User: The target is a nitroreductase family deazaflavin-dependent oxidoreductase from Gordonia.

Target sequence: MKIPAVVARINKKVTNPIQRMWAPRLAPYAMVEHVGRKSGRKYSNPVLAWVQGDRLAIVLTYGRHTDWVRNVQAAGSFGLVRKSKHYTVTGPRVVPSDSPDIPRGARIPGRFFDSVLLGTLHED

Starting minibinder: SIEEEYEAYKKMSDKYIADTVEKLKKSGEYSPEEVEEDRIFLPAVLRQKFMRYLEKNYGFDFSPFQ

Every structure and binding effect discussed here is computed, not measured.

Round 1 is Phe41Asp in the binder. What happens?

Reply: Phe41, in helix 2, rests against target Pro28, Leu48, Ala49, Trp50, Val59 and Pro109. The mutation is predicted to impair binding severely. No reliable pose emerges, plausibly because a charge is costly to bury in this nonpolar patch. The starting design remains the reference, the best design so far.

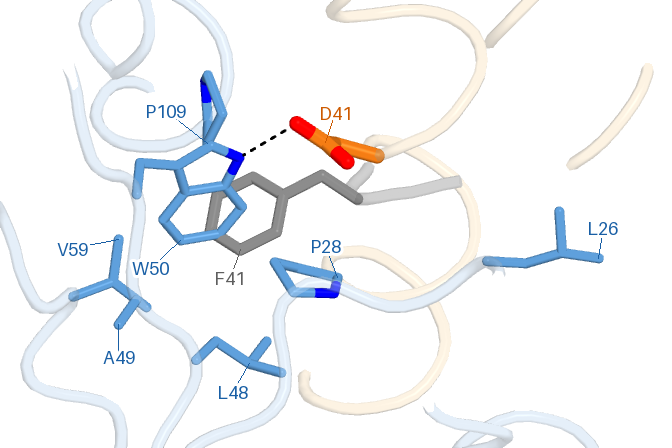
Phe41Asp, with the old side chain gray, the new one orange, and target residues including Pro28, Leu48 and Trp50 blue. Dashes in these pictures mark polar contacts in a single prediction; the text counts only contacts that most of the models share.

User: What about Thr20Val in round 2?

Reply: Thr20, in helix 1, touches target Ile108. Predicted affinity falls sharply, so threonine stays. The variant has no dependable pose. Valine is similar in size, so the lost hydroxyl may matter, but the contact with Ile108 does not explain why.

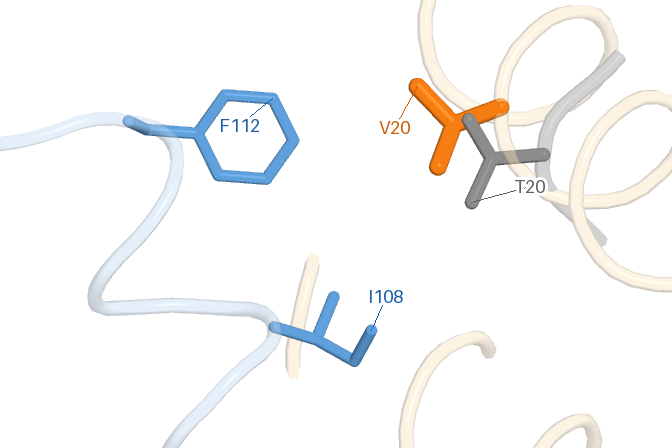
Thr20Val beside target Ile108 and Phe112.

User: Round 3 is Gln48Leu. How does it fare?

Reply: Gln48, in helix 2, lies against target Leu48 and Thr61. Leucine is predicted to be very harmful and is dropped. The binder's placement becomes uncertain, perhaps because the spot beside the target's threonine needs a polar group.

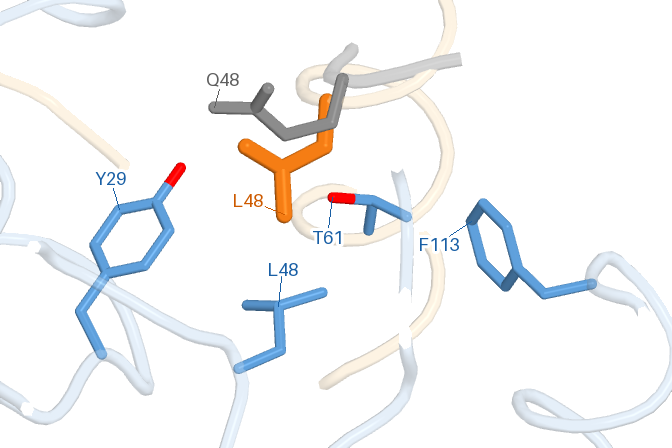
Gln48Leu among target Tyr29, Leu48, Thr61 and Phe113.

User: And Tyr58Leu in round 4?

Reply: Tyr58, in helix 2, only grazes target Met1. The mutation is predicted to diminish binding, leaving the reference unchanged. No trustworthy pose results, which so faint a contact cannot account for.

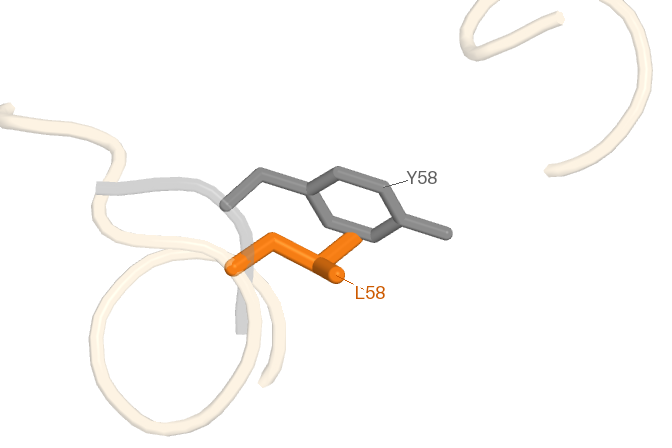
Tyr58Leu, with the variant overlaid on the reference pose.

User: What does Phe41Met do in round 5?

Reply: It replaces the ring lying on the target patch around Leu48 and Trp50. Predicted affinity falls steeply, and methionine is rejected. With no convincing pose to inspect, the inference is limited: being hydrophobic is apparently not enough here, and a long, flexible chain may fit poorly.

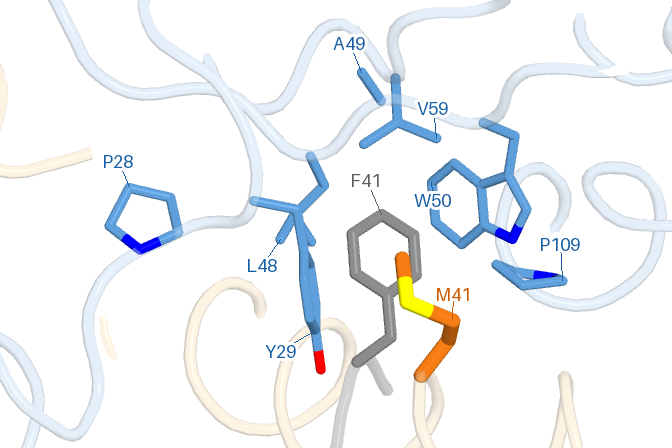
Phe41Met near target Pro28, Leu48, Trp50 and Pro109.

User: Round 6 is Met51Gln. What follows?

Reply: Met51, in helix 2, contacts target Val14. Glutamine is predicted to improve binding, and this variant becomes the reference. Gln51 lies against target Met21, while binder Tyr16 loses its contact with target Ile108. An amide may suit a partly exposed position, though the contacts offer no clear reason for the gain.

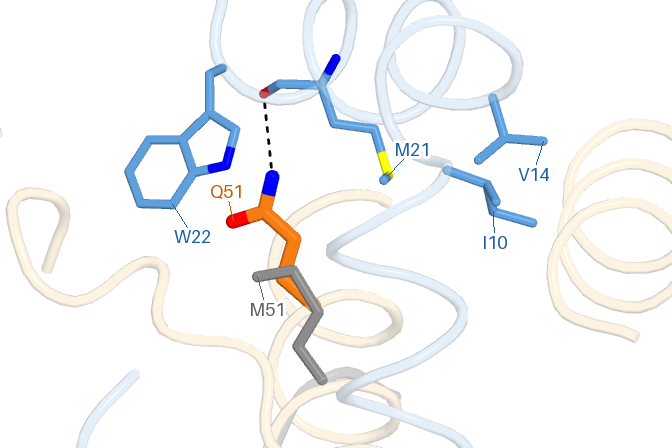
Met51Gln with target Ile10, Val14, Met21 and Trp22.

User: How about Tyr6Leu in round 7?

Reply: In the new reference, Tyr6 of helix 1 leans on target Pro17. The change is predicted to impair binding greatly, so tyrosine is kept. The variant cannot be placed reliably. Aromatic rings often stack well on proline, and leucine may be a poor substitute for that broad face.

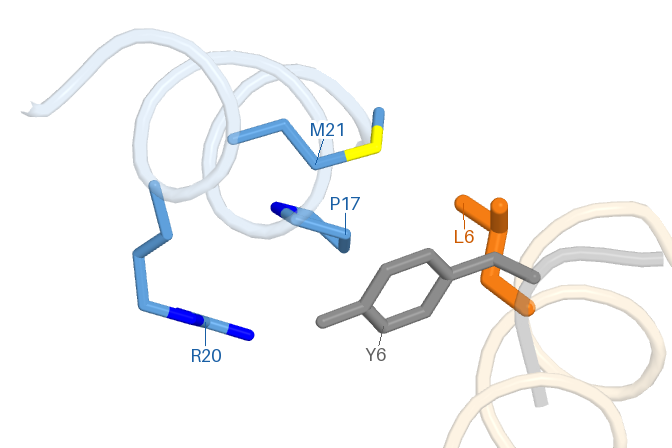
Tyr6Leu overlaid on the reference pose, near target Pro17, Arg20 and Met21.

User: What comes of Ser63Met in round 8?

Reply: Ser63, in the loop after helix 2, hydrogen-bonds through its backbone to target Tyr62. Methionine is predicted to be harmful and is not carried forward. The binder shifts, and Met63 merely brushes target Val14, Thr15 and Gln19. Binder Arg52 trades its hydrogen bond to target Tyr62 for one to the Thr61 backbone. Packing is gained at target Phe112 and Ile10, but binder Ala44 leaves target Pro28. Losing both bonds to Tyr62 may outweigh the gains.

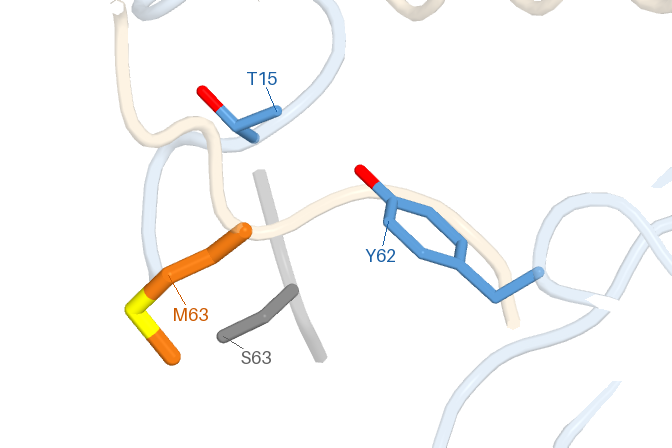
Ser63Met beside target Thr15 and Tyr62.

User: Round 9 is Phe41Gly. What is the prediction?

Reply: Phe41 still covers the nonpolar target patch that includes Pro28, Leu48 and Trp50. Glycine is predicted to boost binding greatly, and it joins Gln51 in the reference.

Gly41 only skims those target residues, and the binder moves. Its Glu33 gains a salt bridge to target Lys83, Glu37 meets target Ala27, and Tyr6 meets target Ile10. Some contacts go, including the backbone hydrogen bond from binder Glu29 to target Arg104. Removing the side chain probably lets helix 2 settle into a better position, which aspartate and methionine may obstruct without packing as well as phenylalanine. A residue with many contacts is not necessarily the best choice.

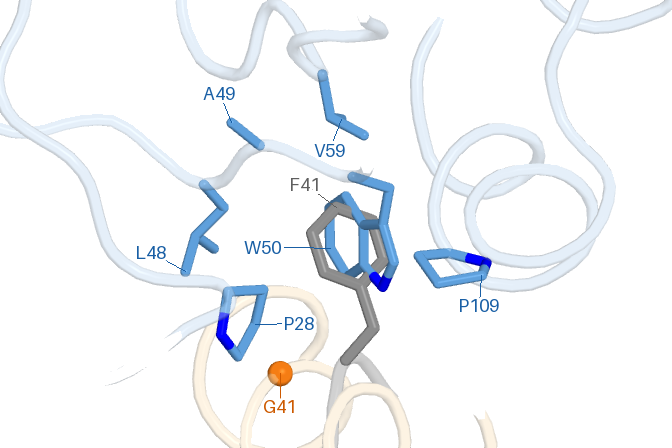
Phe41Gly facing target Pro28, Leu48, Trp50 and Pro109.

User: And Ile2Leu in round 10?

Reply: Ile2, in helix 1, touches target Val6. The swap is predicted to be harmless but no real help, so the reference stands. Leu2 keeps that contact and adds target Pro4, suggesting that either isomer fits.

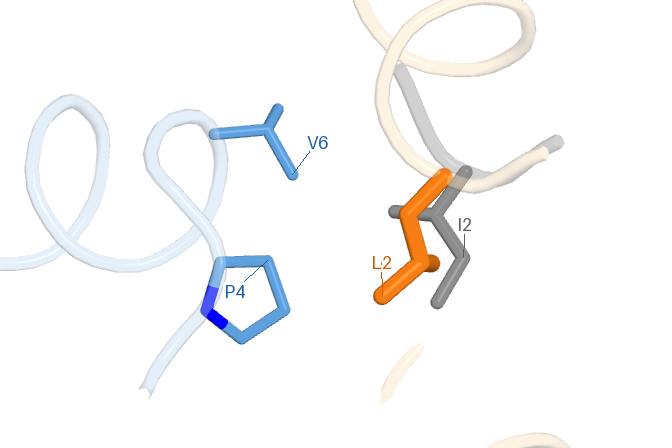
Ile2Leu next to target Pro4 and Val6.

User: What about Phe60Ile in round 11?

Reply: Phe60, in the loop after helix 2, sits on target Pro4 and Val7. Predicted affinity holds about level, and phenylalanine stays. Ile60 contacts target Ile3 and Val7. Elsewhere the binder gains contacts with target Arg104 and loses the bond from Ser63 to target Tyr62. This spot seems to accept a branched hydrophobic group as readily as a ring.

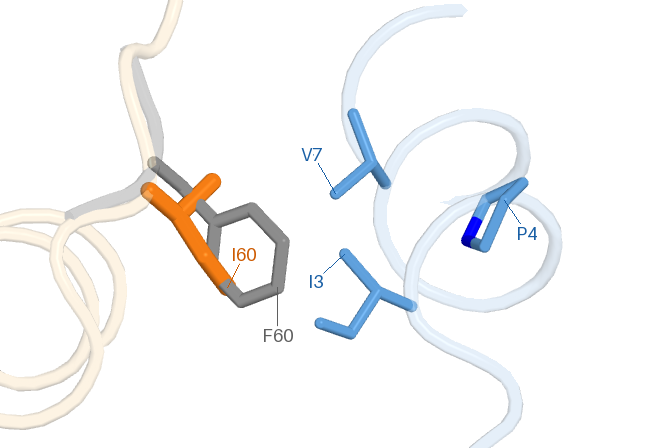
Phe60Ile with target Ile3, Pro4 and Val7.

User: Round 12 is Asp38Gln. How does it compare?

Reply: Asp38, in helix 2, hydrogen-bonds to target Trp50 and touches Pro109. Glutamine is predicted to leave binding much the same and is not adopted. It keeps the proline contact and bonds to the backbone of target Gly105 instead, so one hydrogen bond may stand in for another.

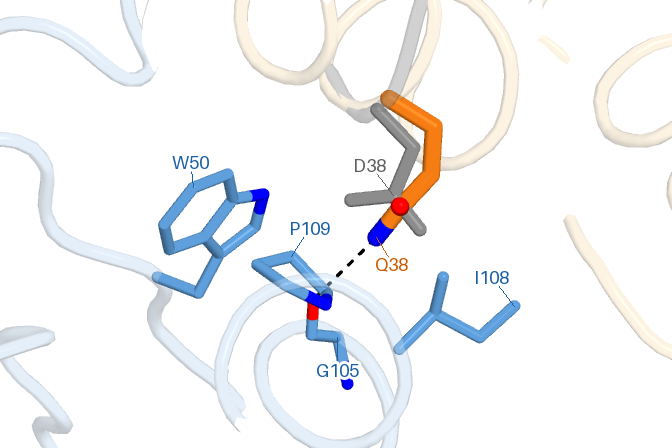
Asp38Gln among target Trp50, Gly105, Ile108 and Pro109.

User: What does Arg47Asp do in round 13?

Reply: Arg47, in helix 2, rests on target Val14. Reversing its charge is predicted to be roughly neutral, and the reference keeps arginine. Asp47 makes no lasting target contact, and binder Tyr6 and Phe50 lose touch with target Ile10. Position 47 appears to contribute little.

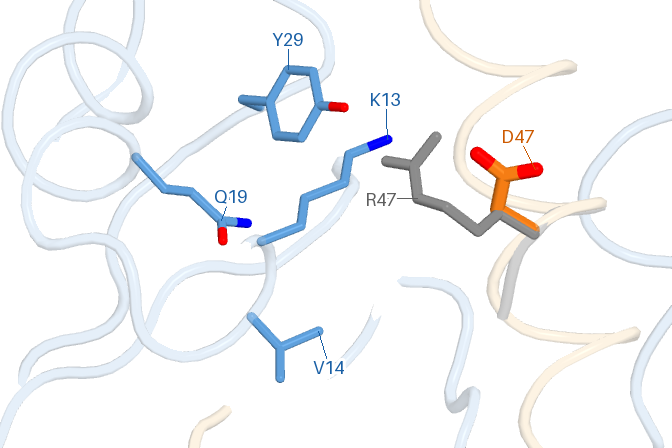
Arg47Asp near target Lys13, Val14, Gln19 and Tyr29.

User: And Asp38Leu in round 14?

Reply: This again replaces the aspartate that bonds to target Trp50 and touches Pro109. Predicted affinity hardly moves, so Asp38 remains. Leucine nestles against both target residues, while packing elsewhere is partly gained and partly lost. Together with the glutamine result, this suggests that neither the charge nor the hydrogen bond is essential.

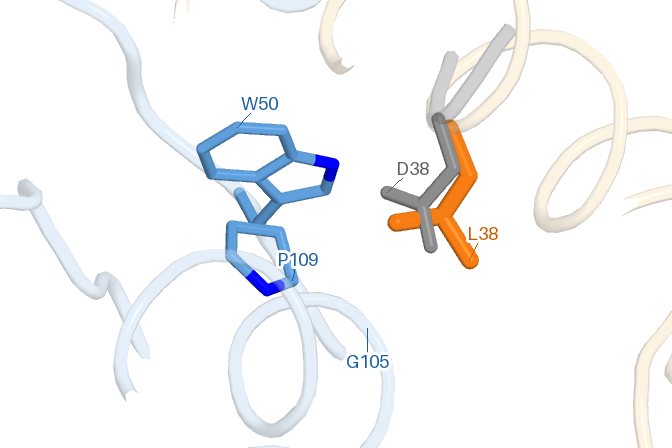
Asp38Leu beside target Trp50, Gly105 and Pro109.

User: Round 15 is Lys49Met. What happens?

Reply: Lys49, in helix 2, lies along target Phe112 and Phe113 and hydrogen-bonds to the Phe112 backbone. Methionine is predicted to diminish binding and is set aside. It retains only the packing on Phe112. Lysine probably does two jobs, with its carbon chain covering the rings and its amine reaching the backbone.

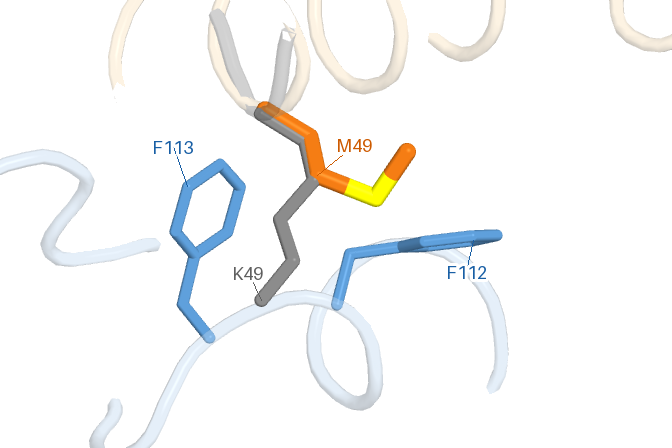
Lys49Met against target Phe112 and Phe113.

User: How does Gly41Arg fare in round 16?

Reply: Gly41 makes only glancing contact with target Pro28, Leu48 and Trp50. Arginine is predicted to be severely harmful, so glycine stays. No credible pose is found, consistent with a bulky, charged group crowding a nonpolar surface.

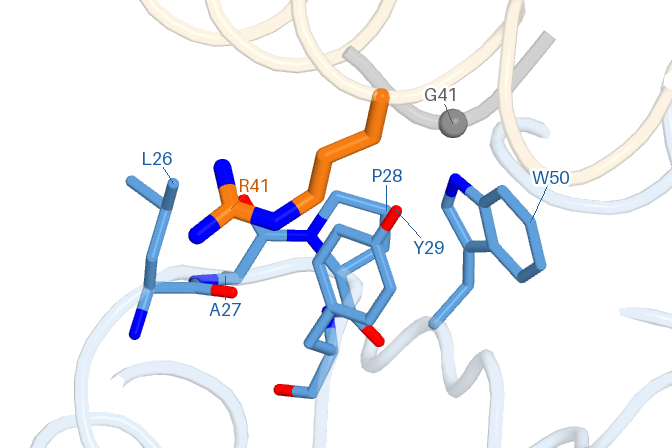
Gly41Arg overlaid on the reference pose, near target Pro28, Tyr29 and Trp50.

User: Which design is best overall?

Reply: The variant carrying Met51Gln and Phe41Gly ranks highest, with predicted binding far better than the starting design's.

Its sequence: SIEEEYEAYKKMSDKYIADTVEKLKKSGEYSPEEVEEDRIGLPAVLRQKFQRYLEKNYGFDFSPFQ

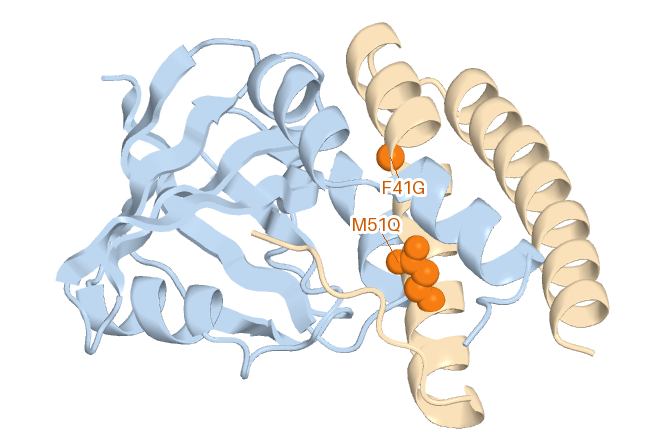
The whole final complex, with the target pale blue, the binder pale orange, and the changes Phe41Gly and Met51Gln marked by orange spheres.

User: What does this target want from a binder?

Reply: The predictions favor a helix with nonpolar packing flanked by polar contacts. Binder Leu42, Val45 and Leu46 cover the target patch of Pro109, Phe112 and Phe113, while binder Tyr6, Phe50, Phe60 and Phe62 meet the target helix bearing Val6, Val7 and Ile10. Binder Glu33, Glu34 and Glu37 pair with target Lys83, Arg104 and Arg82, and binder Arg52 and Glu55 hydrogen-bond to target Tyr62. Most of these roles rest on modelled contacts alone.

Among the binder residues compared, the predictions favor glycine at 41, glutamine at 48 and 51, lysine at 49, threonine at 20, serine at 63, and tyrosine at 6 and 58. Positions 2 and 60 accept another hydrophobic residue, and 38 and 47 tolerate a change in charge. The predictions argue against charged residues or methionine at 41, against leucine in place of either of those tyrosines, and against the nonpolar replacements tried at 20, 48, 49 and 63.